Scientist: The target is the response regulatory domain of AruR, a transcriptional regulatory protein from Pseudomonas aeruginosa: RVLVVDDDPVIRELLQAYLGEEGYDVLCAGNAEQAEACLAECAHLGQPVELVLLDIRLPGKDGLTLTRELRVRSEVGIILITGRNDEIDRIVGLECGADDYVIKPLNPRELVSRAKNLI

The starting design is a 68-residue minibinder: SPEDYKYVDEDDPDYLEKRAARDAFIEALREKRRNGEPFTEEEKETLYRYFGGNYELFMTFLRSIQNQ

Computed backbone of the complex, before any changes:
Amino acid sequence: RVLVVDDDPVIRELLQAYLGEEGYDVLCAGNAEQAEACLAECAHLGQPVELVLLDIRLPGKDGLTLTRELRVRSEVGIILITGRNDEIDRIVGLECGADDYVIKPLNPRELVSRAKNLI
Amino acid sequence: SPEDYKYVDEDDPDYLEKRAARDAFIEALREKRRNGEPFTEEEKETLYRYFGGNYELFMTFLRSIQNQ
Repeated sequence: RVLVVDDDPVIRELLQAYLGEEGYDVLCAGNAEQAEACLAECAHLGQPVELVLLDIRLPGKDGLTLTRELRVRSEVGIILITGRNDEIDRIVGLECGADDYVIKPLNPRELVSRAKNLI
Repeated sequence: SPEDYKYVDEDDPDYLEKRAARDAFIEALREKRRNGEPFTEEEKETLYRYFGGNYELFMTFLRSIQNQ
């Protein structure tokens, strides 16, 4: 089970469709609060999220802050989705506990390869 | 070529305007799909460019619209 966290509905739909075709069970969230609610619900139902694809640039609580908070309480796989000019944020994200990152524009084959290495 | 791409980049100073334009274009495609109208070659080409000229992403998203 994979959770996609991105405020852009086009990116959420794209990743849900692409990863769904790759055989993943995909959930989506538009912000950190929705992501946290989704993670808690899945854990409560005994069907935990195994991988979070997390855009650094979220409205409200950003992806770096969410990464840090998730890592305090979980070993869930975290792949950051980063912009081309986010070199510092990528370094900080790995220090906050992210396992890997991908750079936009997304390369779907790269994304699946990195997801397989973590799950 | 870079001038052929319409990828909406979060680092672009006009990001919100360009994102809104993309969203409106896609909503127009969804309305055509709901009405059973085919997409034109120009519309498909524009969609392809919104995905940075990545054929795999373009086809994935096109199928997603068709399956809604």

Where does it sit?

Colleague: Its helices cover a helical surface with a nonpolar patch, target V10, L14, A17, Y18 and P108, bordered by D8, E13, E21 and R109. Its N-terminal loop reaches target loops around R57, R84 and K104. All structures and binding effects here are computed, and none has been checked by experiment. Each step builds on the baseline, the best design so far.

Scientist: What do the binder mutations Y7->M and S64->M do to affinity?

Colleague: They reduce predicted affinity. In the baseline, loop residue Y7 rests against target P105, and S64 in helix 3 hydrogen-bonds to target E13. Methionine offers neither ring nor hydroxyl, but the variant has no reliable pose to show which loss matters.

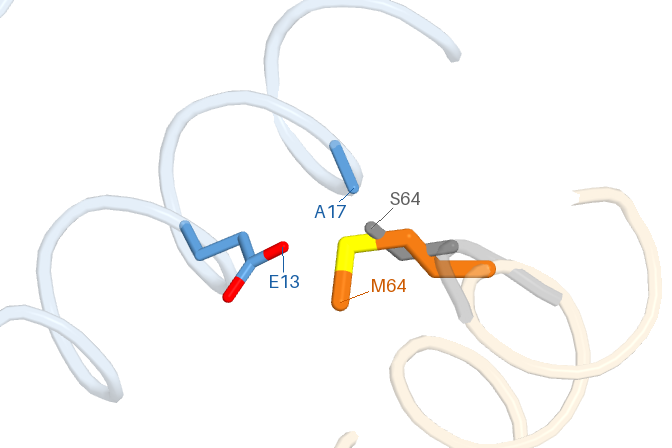
S64->M beside target E13 and A17, with the old side chain gray, the new one orange and target residues blue. Only one of the repeated predictions is pictured each time, with dashes for its possible hydrogen bonds; the description keeps to bonds found in a majority of the models.

Scientist: Which binds more tightly, the baseline or a variant with R30->K, K44->I, T60->I and R63->K?

Colleague: The baseline, by a wide predicted margin. Its R30 and R63 form salt bridges with target E13 and E21, T60 lies against target L14, A17 and Y18, and K44 makes no lasting contact. Lysine keeps the charge with less reach, and isoleucine adds bulk, but the variant's placement is too uncertain to assign blame.

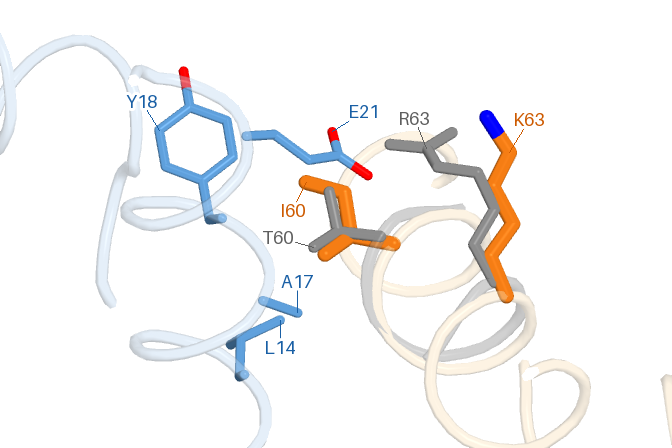
T60->I and R63->K with target L14, A17, Y18 and E21.

Scientist: Would you expect E10->R with I26->L to destabilise the complex?

Colleague: Yes, severely, in the prediction. Binder E10 pairs with target K104 while sitting near the target's acidic D6, D7 and D55, and I26 in helix 1 touches target V10. One mutation reverses a charge and the other reshapes a nonpolar contact. No dependable pose emerges to separate them.

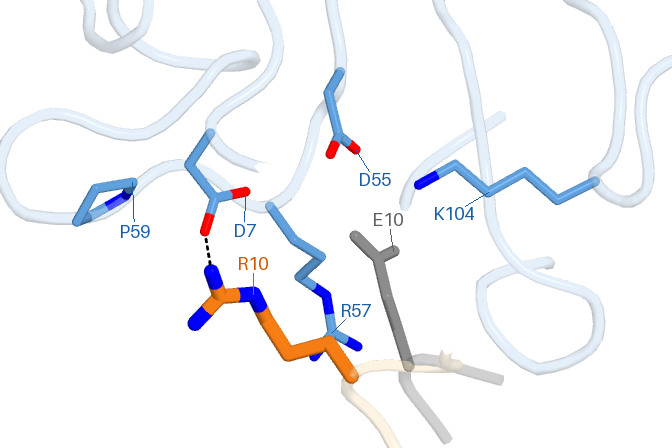
E10->R with target D7, D55, R57 and K104.

Scientist: Is R30->M with E56->L better, worse or a tie?

Colleague: Far worse, as modelled. Binder R30 bridges to target E13, while E56 bridges to target R109 and hydrogen-bonds to Y18. Nonpolar replacements cannot make those bonds, a plausible cause, though their own contacts are unresolved.

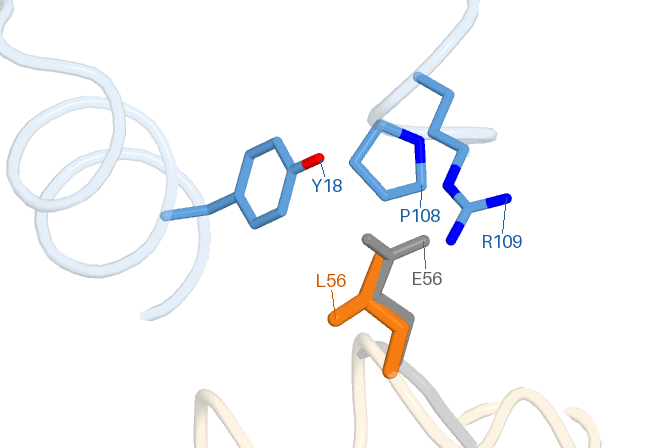
E56->L with target Y18, P108 and R109.

Scientist: Is E10->M with D11->P worth synthesizing for tighter binding?

Colleague: No, it is predicted to bind much more weakly. The binder loop gives up the acids that pair with target K104 and R57, and proline restricts its backbone. Either could matter, since the variant cannot be placed with confidence.

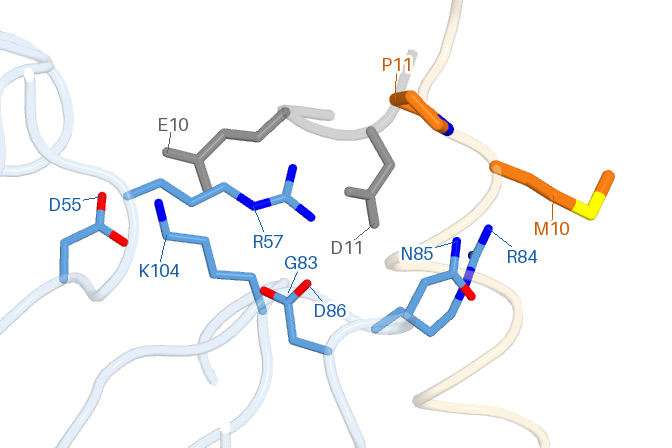
E10->M and D11->P laid onto the earlier design's pose, near target R57, N85, D86 and K104.

Scientist: Would L57->F with F61->M raise or lower binding?

Colleague: It is expected to raise it, and both mutations enter the baseline. In helix 3, L57 touches target L14 and P108, whereas F57 also reaches Y18, L106 and N107. M61 keeps the contacts with target E13 and L14 but loses V10. Elsewhere, binder N54 now meets target P108, and T60 hydrogen-bonds to target E21. The larger ring probably fills the space between target helix and loop better, though its effect isn't isolated.

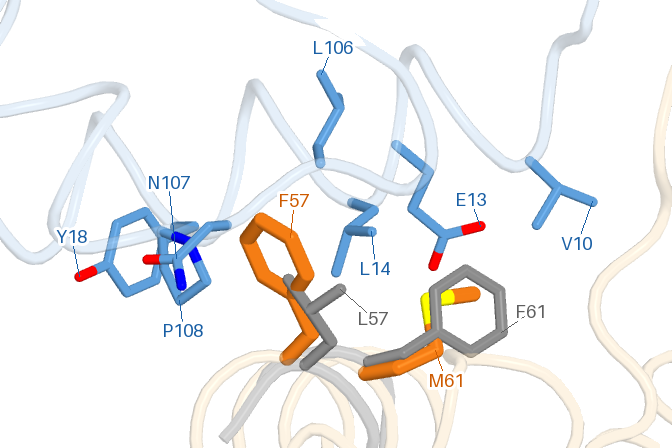
L57->F and F61->M with target V10, E13, L14, Y18 and P108.

Scientist: How does affinity respond to R22->N, D23->V, F57->Y and M61->Q?

Colleague: Predicted affinity falls sharply, with no trustworthy pose. Binder R22 normally bridges to target D8, which D23 also lies near, and asparagine lacks that charge. Tyrosine and glutamine add polar groups where F57 and M61 cover target L14, and burying those may be costly.

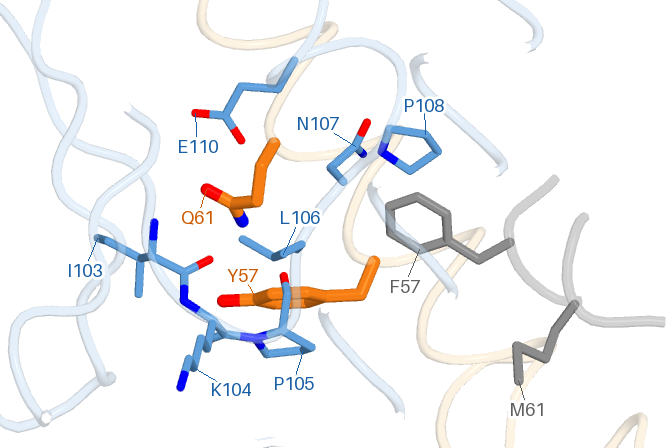
F57->Y and M61->Q laid onto the earlier design's pose, near target L106, N107 and P108.

Scientist: Compare R22->K plus D23->Y with the baseline. Which binds more tightly?

Colleague: The baseline is predicted to, by far. In helix 1, K22 keeps arginine's contacts with target D8 and V10, while Y23 trades a like-charge approach to D8 for packing against target P9 and V10. Binder T60 loses its hydrogen bond to target E21, but the contacts don't explain so large a drop.

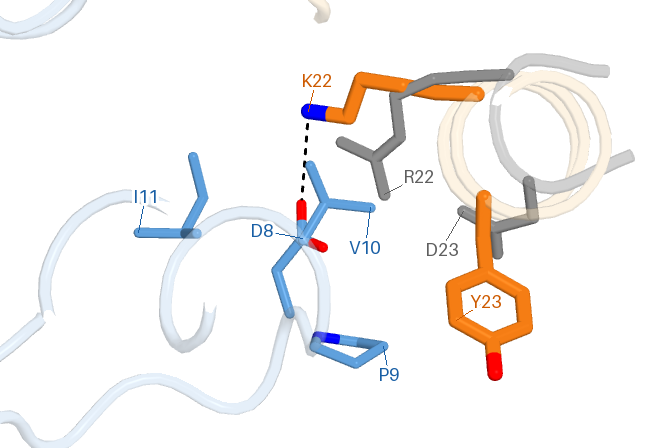
R22->K and D23->Y with target D8, P9, V10 and I11.

Scientist: Would F51->M with T60->A destabilise the complex?

Colleague: No, the modelled complex is stabilised, and this becomes the baseline. M51 in helix 2 keeps target L14 and lets go of V10. A60 stays against target A17 and Y18, losing L14 and the E21 hydrogen bond. Meanwhile binder F57 gains target L15, so smaller neighbours may let that ring settle deeper.

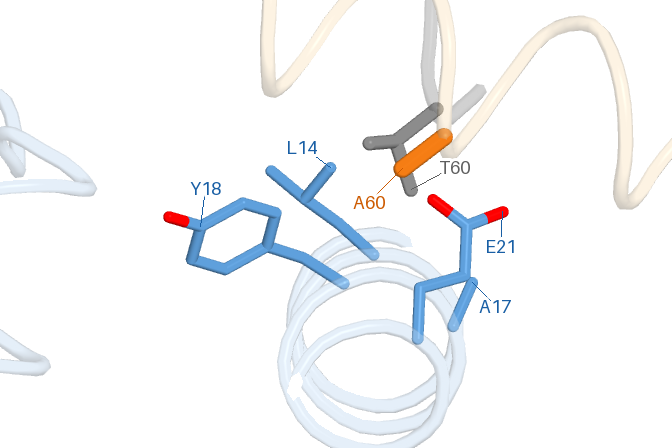
T60->A with target L14, A17, Y18 and E21.

Scientist: How would you tag E3->P with E10->P: better, worse or tie?

Colleague: Worse, by prediction. Binder position 3 has no stable contact either way. P10 only grazes target R57 and K104, where E10 lies against the former and pairs with the latter. Losing that pairing or stiffening the loop could contribute, but neither proline is tested alone.

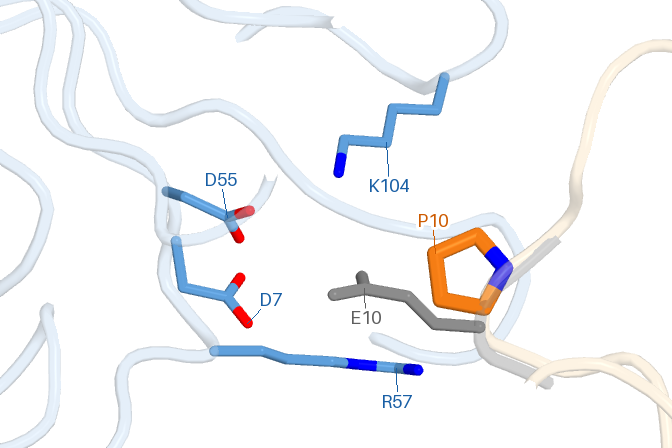
E10->P with target D7, D55, R57 and K104.

Scientist: For tighter binding, is it worth making E10->R, E56->D, R63->G and Q68->M together?

Colleague: No, the computed binding is weaker. R10 forms salt bridges with target D6, D7 and D55, though it now faces a like charge in K104. D56 keeps glutamate's current contacts with target Y18, P108 and R109. However, G63 loses the bridge to target E21, and M68 the hydrogen bond to target E13. Those losses, and glycine's tendency to loosen helices, may outweigh the new bridges.

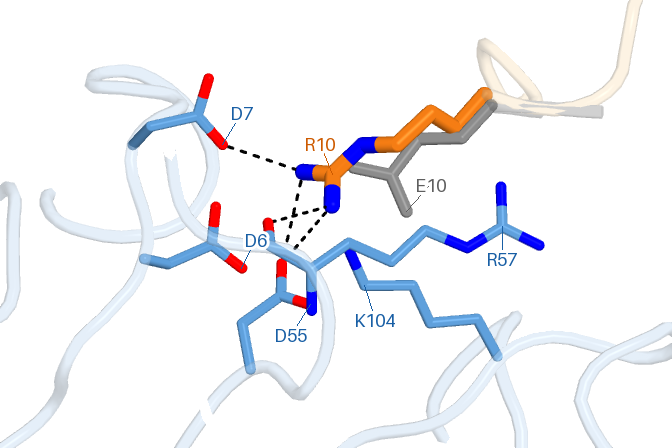
E10->R with target D6, D7, D55, R57 and K104.

Scientist: Should R30->L with F57->L raise or lower binding?

Colleague: Lower it greatly, the predictions say. L30 loses the salt bridge to target E13. L57 retains target L14 and P108 but no longer reaches L15, Y18, L106 or N107. Binder Y7 and S64 also lose some packing. Both the charge pair and the ring may be missed.

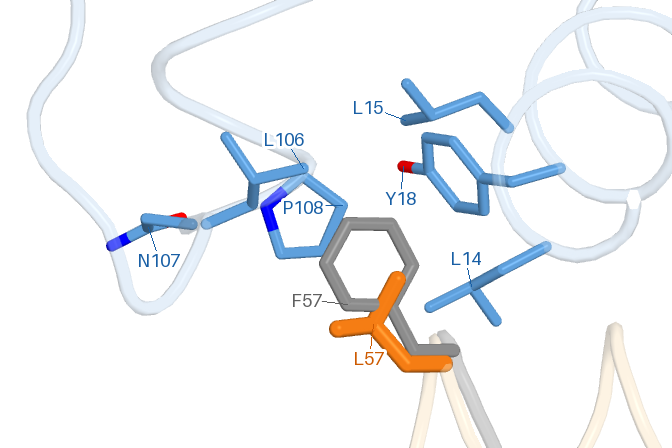
F57->L with target L14, L15, Y18, L106, N107 and P108.

Scientist: What does F57->L with A60->I do to affinity?

Colleague: It cuts predicted affinity steeply. Of the ring's contacts, L57 keeps only target P108. I60 touches target L14, Y18 and P108, where alanine meets A17 and Y18, and binder N54 slips off P108. Extra bulk at binder position 60 apparently cannot substitute for the ring.

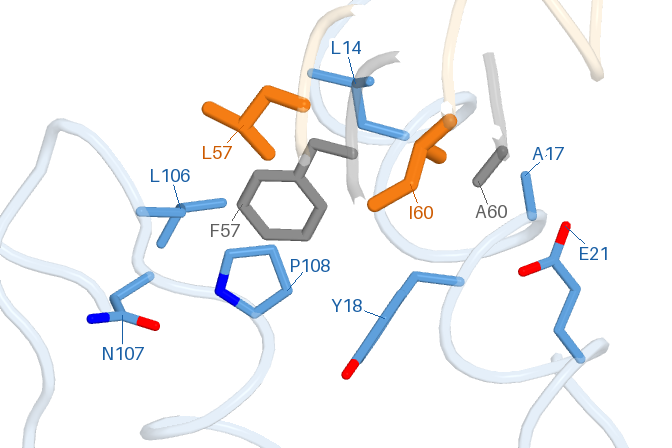
F57->L and A60->I with target L14, A17, Y18 and P108.

Scientist: Between the baseline and D23->V with N54->W, which holds the target more tightly?

Colleague: The baseline, with a large computed advantage. Valine removes an acid near target D8, which seems harmless electrostatically but is less suited to a helix. Tryptophan replaces a small loop residue lying against target P108 and might crowd it. Without a credible pose, both ideas are conjecture.

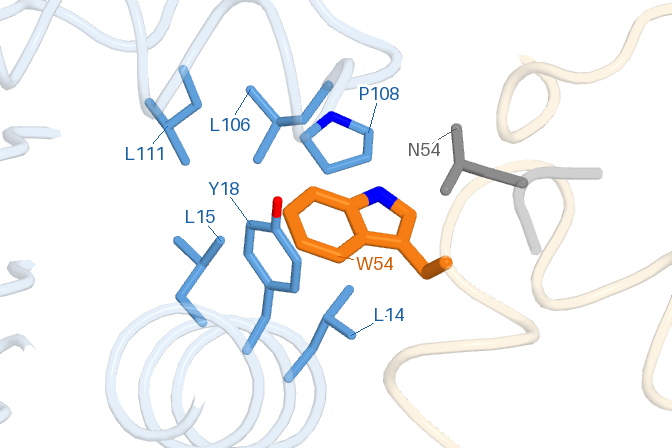
N54->W laid onto the earlier design's pose, near target L14, Y18, L106 and P108.

Scientist: Do you expect Y5->K, E10->P, S64->N and I65->L to destabilise the complex?

Colleague: No, they are predicted to stabilise it, and all four join the baseline. N64 preserves serine's hydrogen bond to target E13 and shifts its packing from E13 to A17. P10 rests against target K104, giving up the salt bridge but also the like charge near target D7 and D55. Binder position 5 still makes no steady contact, and 65 still just brushes target E13. E10->P also appears in an earlier losing variant, so the accompanying mutations seem to matter.

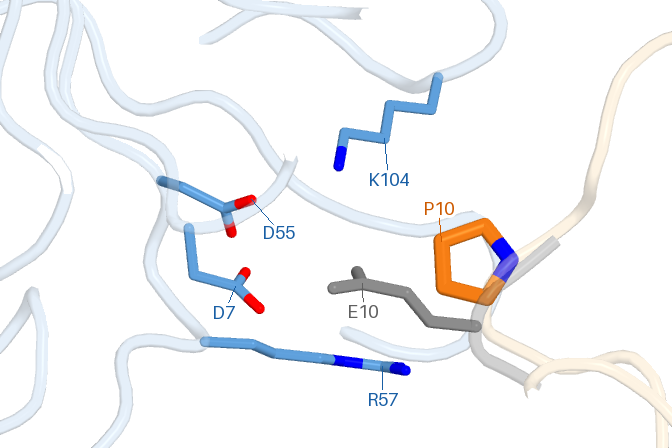
E10->P with target D7, D55, R57 and K104.

Scientist: Better, worse or tie for E56->M with F57->D?

Colleague: Much worse in the prediction, with no settled pose. Binder E56 by now only leans on target P108, while F57 sits among target L14, L15, Y18 and P108. Putting a short, charged aspartate into that nonpolar space is the likelier problem.

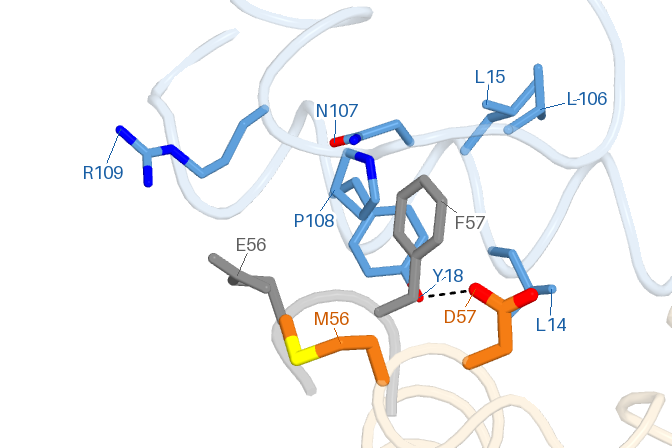
F57->D and E56->M with target L14, L15, Y18, P108 and R109.

Scientist: Would Y7->S with D11->A merit synthesis as a tighter binder?

Colleague: No, it is expected to bind more weakly. S7 scarcely reaches target P105, against which tyrosine packs. D11 has a salt bridge to target R57 and a hydrogen bond to N85, whereas A11 merely skims N85. The shorter side chains probably loosen the loop's hold.

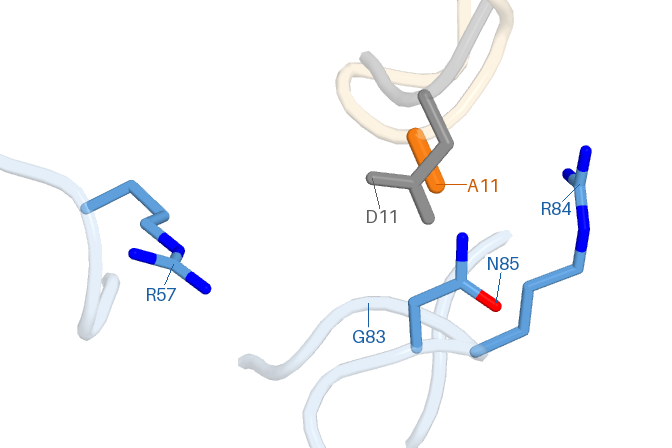
D11->A with target R57, G83, R84 and N85.

Scientist: Does binding go up or down with Y7->R, D11->A, R22->V and Q68->K?

Colleague: Predicted binding goes far down. These mutations replace the ring on target P105, the salt-bridge partners of target R57 and D8, and a hydrogen-bond partner of target E13. The losses may add up, but the new contacts can't be determined.

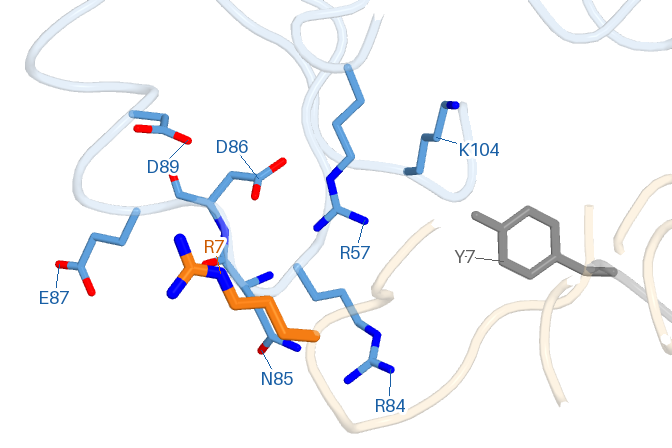
Y7->R laid onto the earlier design's pose, near target R57, R84, N85 and D86.

Scientist: What happens to affinity with P10->D and E56->Y?

Colleague: Modelled affinity drops. Where proline simply touches target K104, D10 bridges to both R57 and K104. Y56 keeps target P108 and adds packing and a hydrogen bond with R109. Against that, binder D10 sits near target D55, and D11 now approaches target D86. Repulsion may offset the gains, though the contacts give no clear explanation.

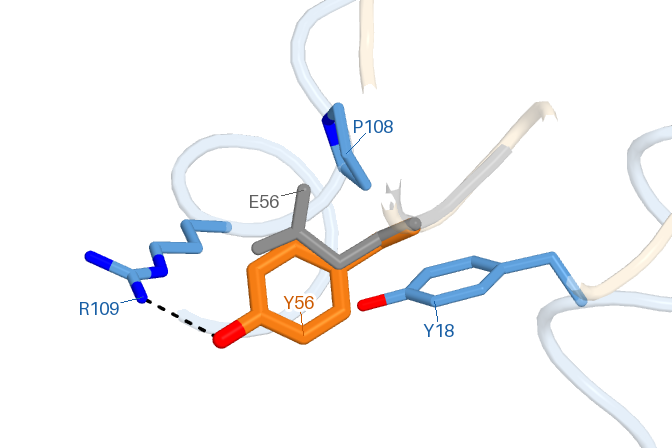
E56->Y with target Y18, P108 and R109.

Scientist: Which design is best overall?

Colleague: The one carrying Y5->K, E10->P, F51->M, L57->F, T60->A, F61->M, S64->N and I65->L. It has a confidently modelled interface and is predicted to bind far better than the start. Its sequence is: SPEDKKYVDPDDPDYLEKRAARDAFIEALREKRRNGEPFTEEEKETLYRYMGGNYEFFMAMLRNLQNQ

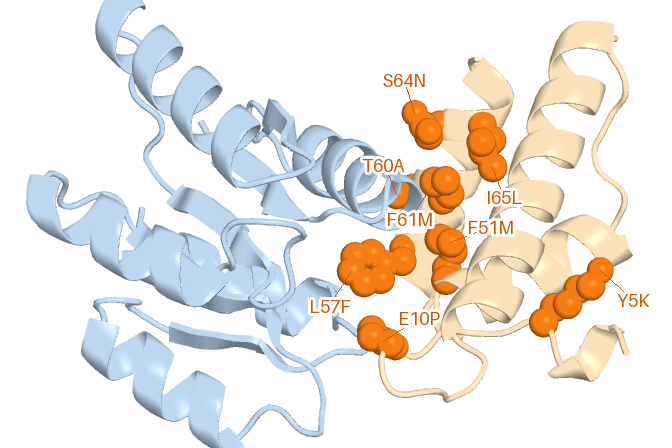
The final complex, with the target pale blue, the binder pale orange and side chains that differ from the start as orange spheres.

Scientist: So what does this target want from a binder?

Colleague: The predictions favor phenylalanine at binder position 57, reaching target L14, L15, Y18 and L106 through P108. Around it they favor flexible methionines at 51 and 61 against target L14, and a small alanine at 60 against target A17 and Y18.

At the acidic border, the favored design keeps binder R19, R22, R30 and R63 paired with target D7, D8, E13 and E21 respectively, while binder N64 and Q68 hydrogen-bond to E13. In the binder loop, Y7 and P10 lie against target P105 and K104, and D9 and D11 pair with target R84 and R57.

The predictions disfavor variants with a smaller or more polar residue at binder 57, added bulk at 54 or 60, or replacements for Y7, D11 or the arginines at 22, 30 and 63. Because the mutations come in groups, each preference is an inference, and extra contacts alone do not ensure tighter predicted binding.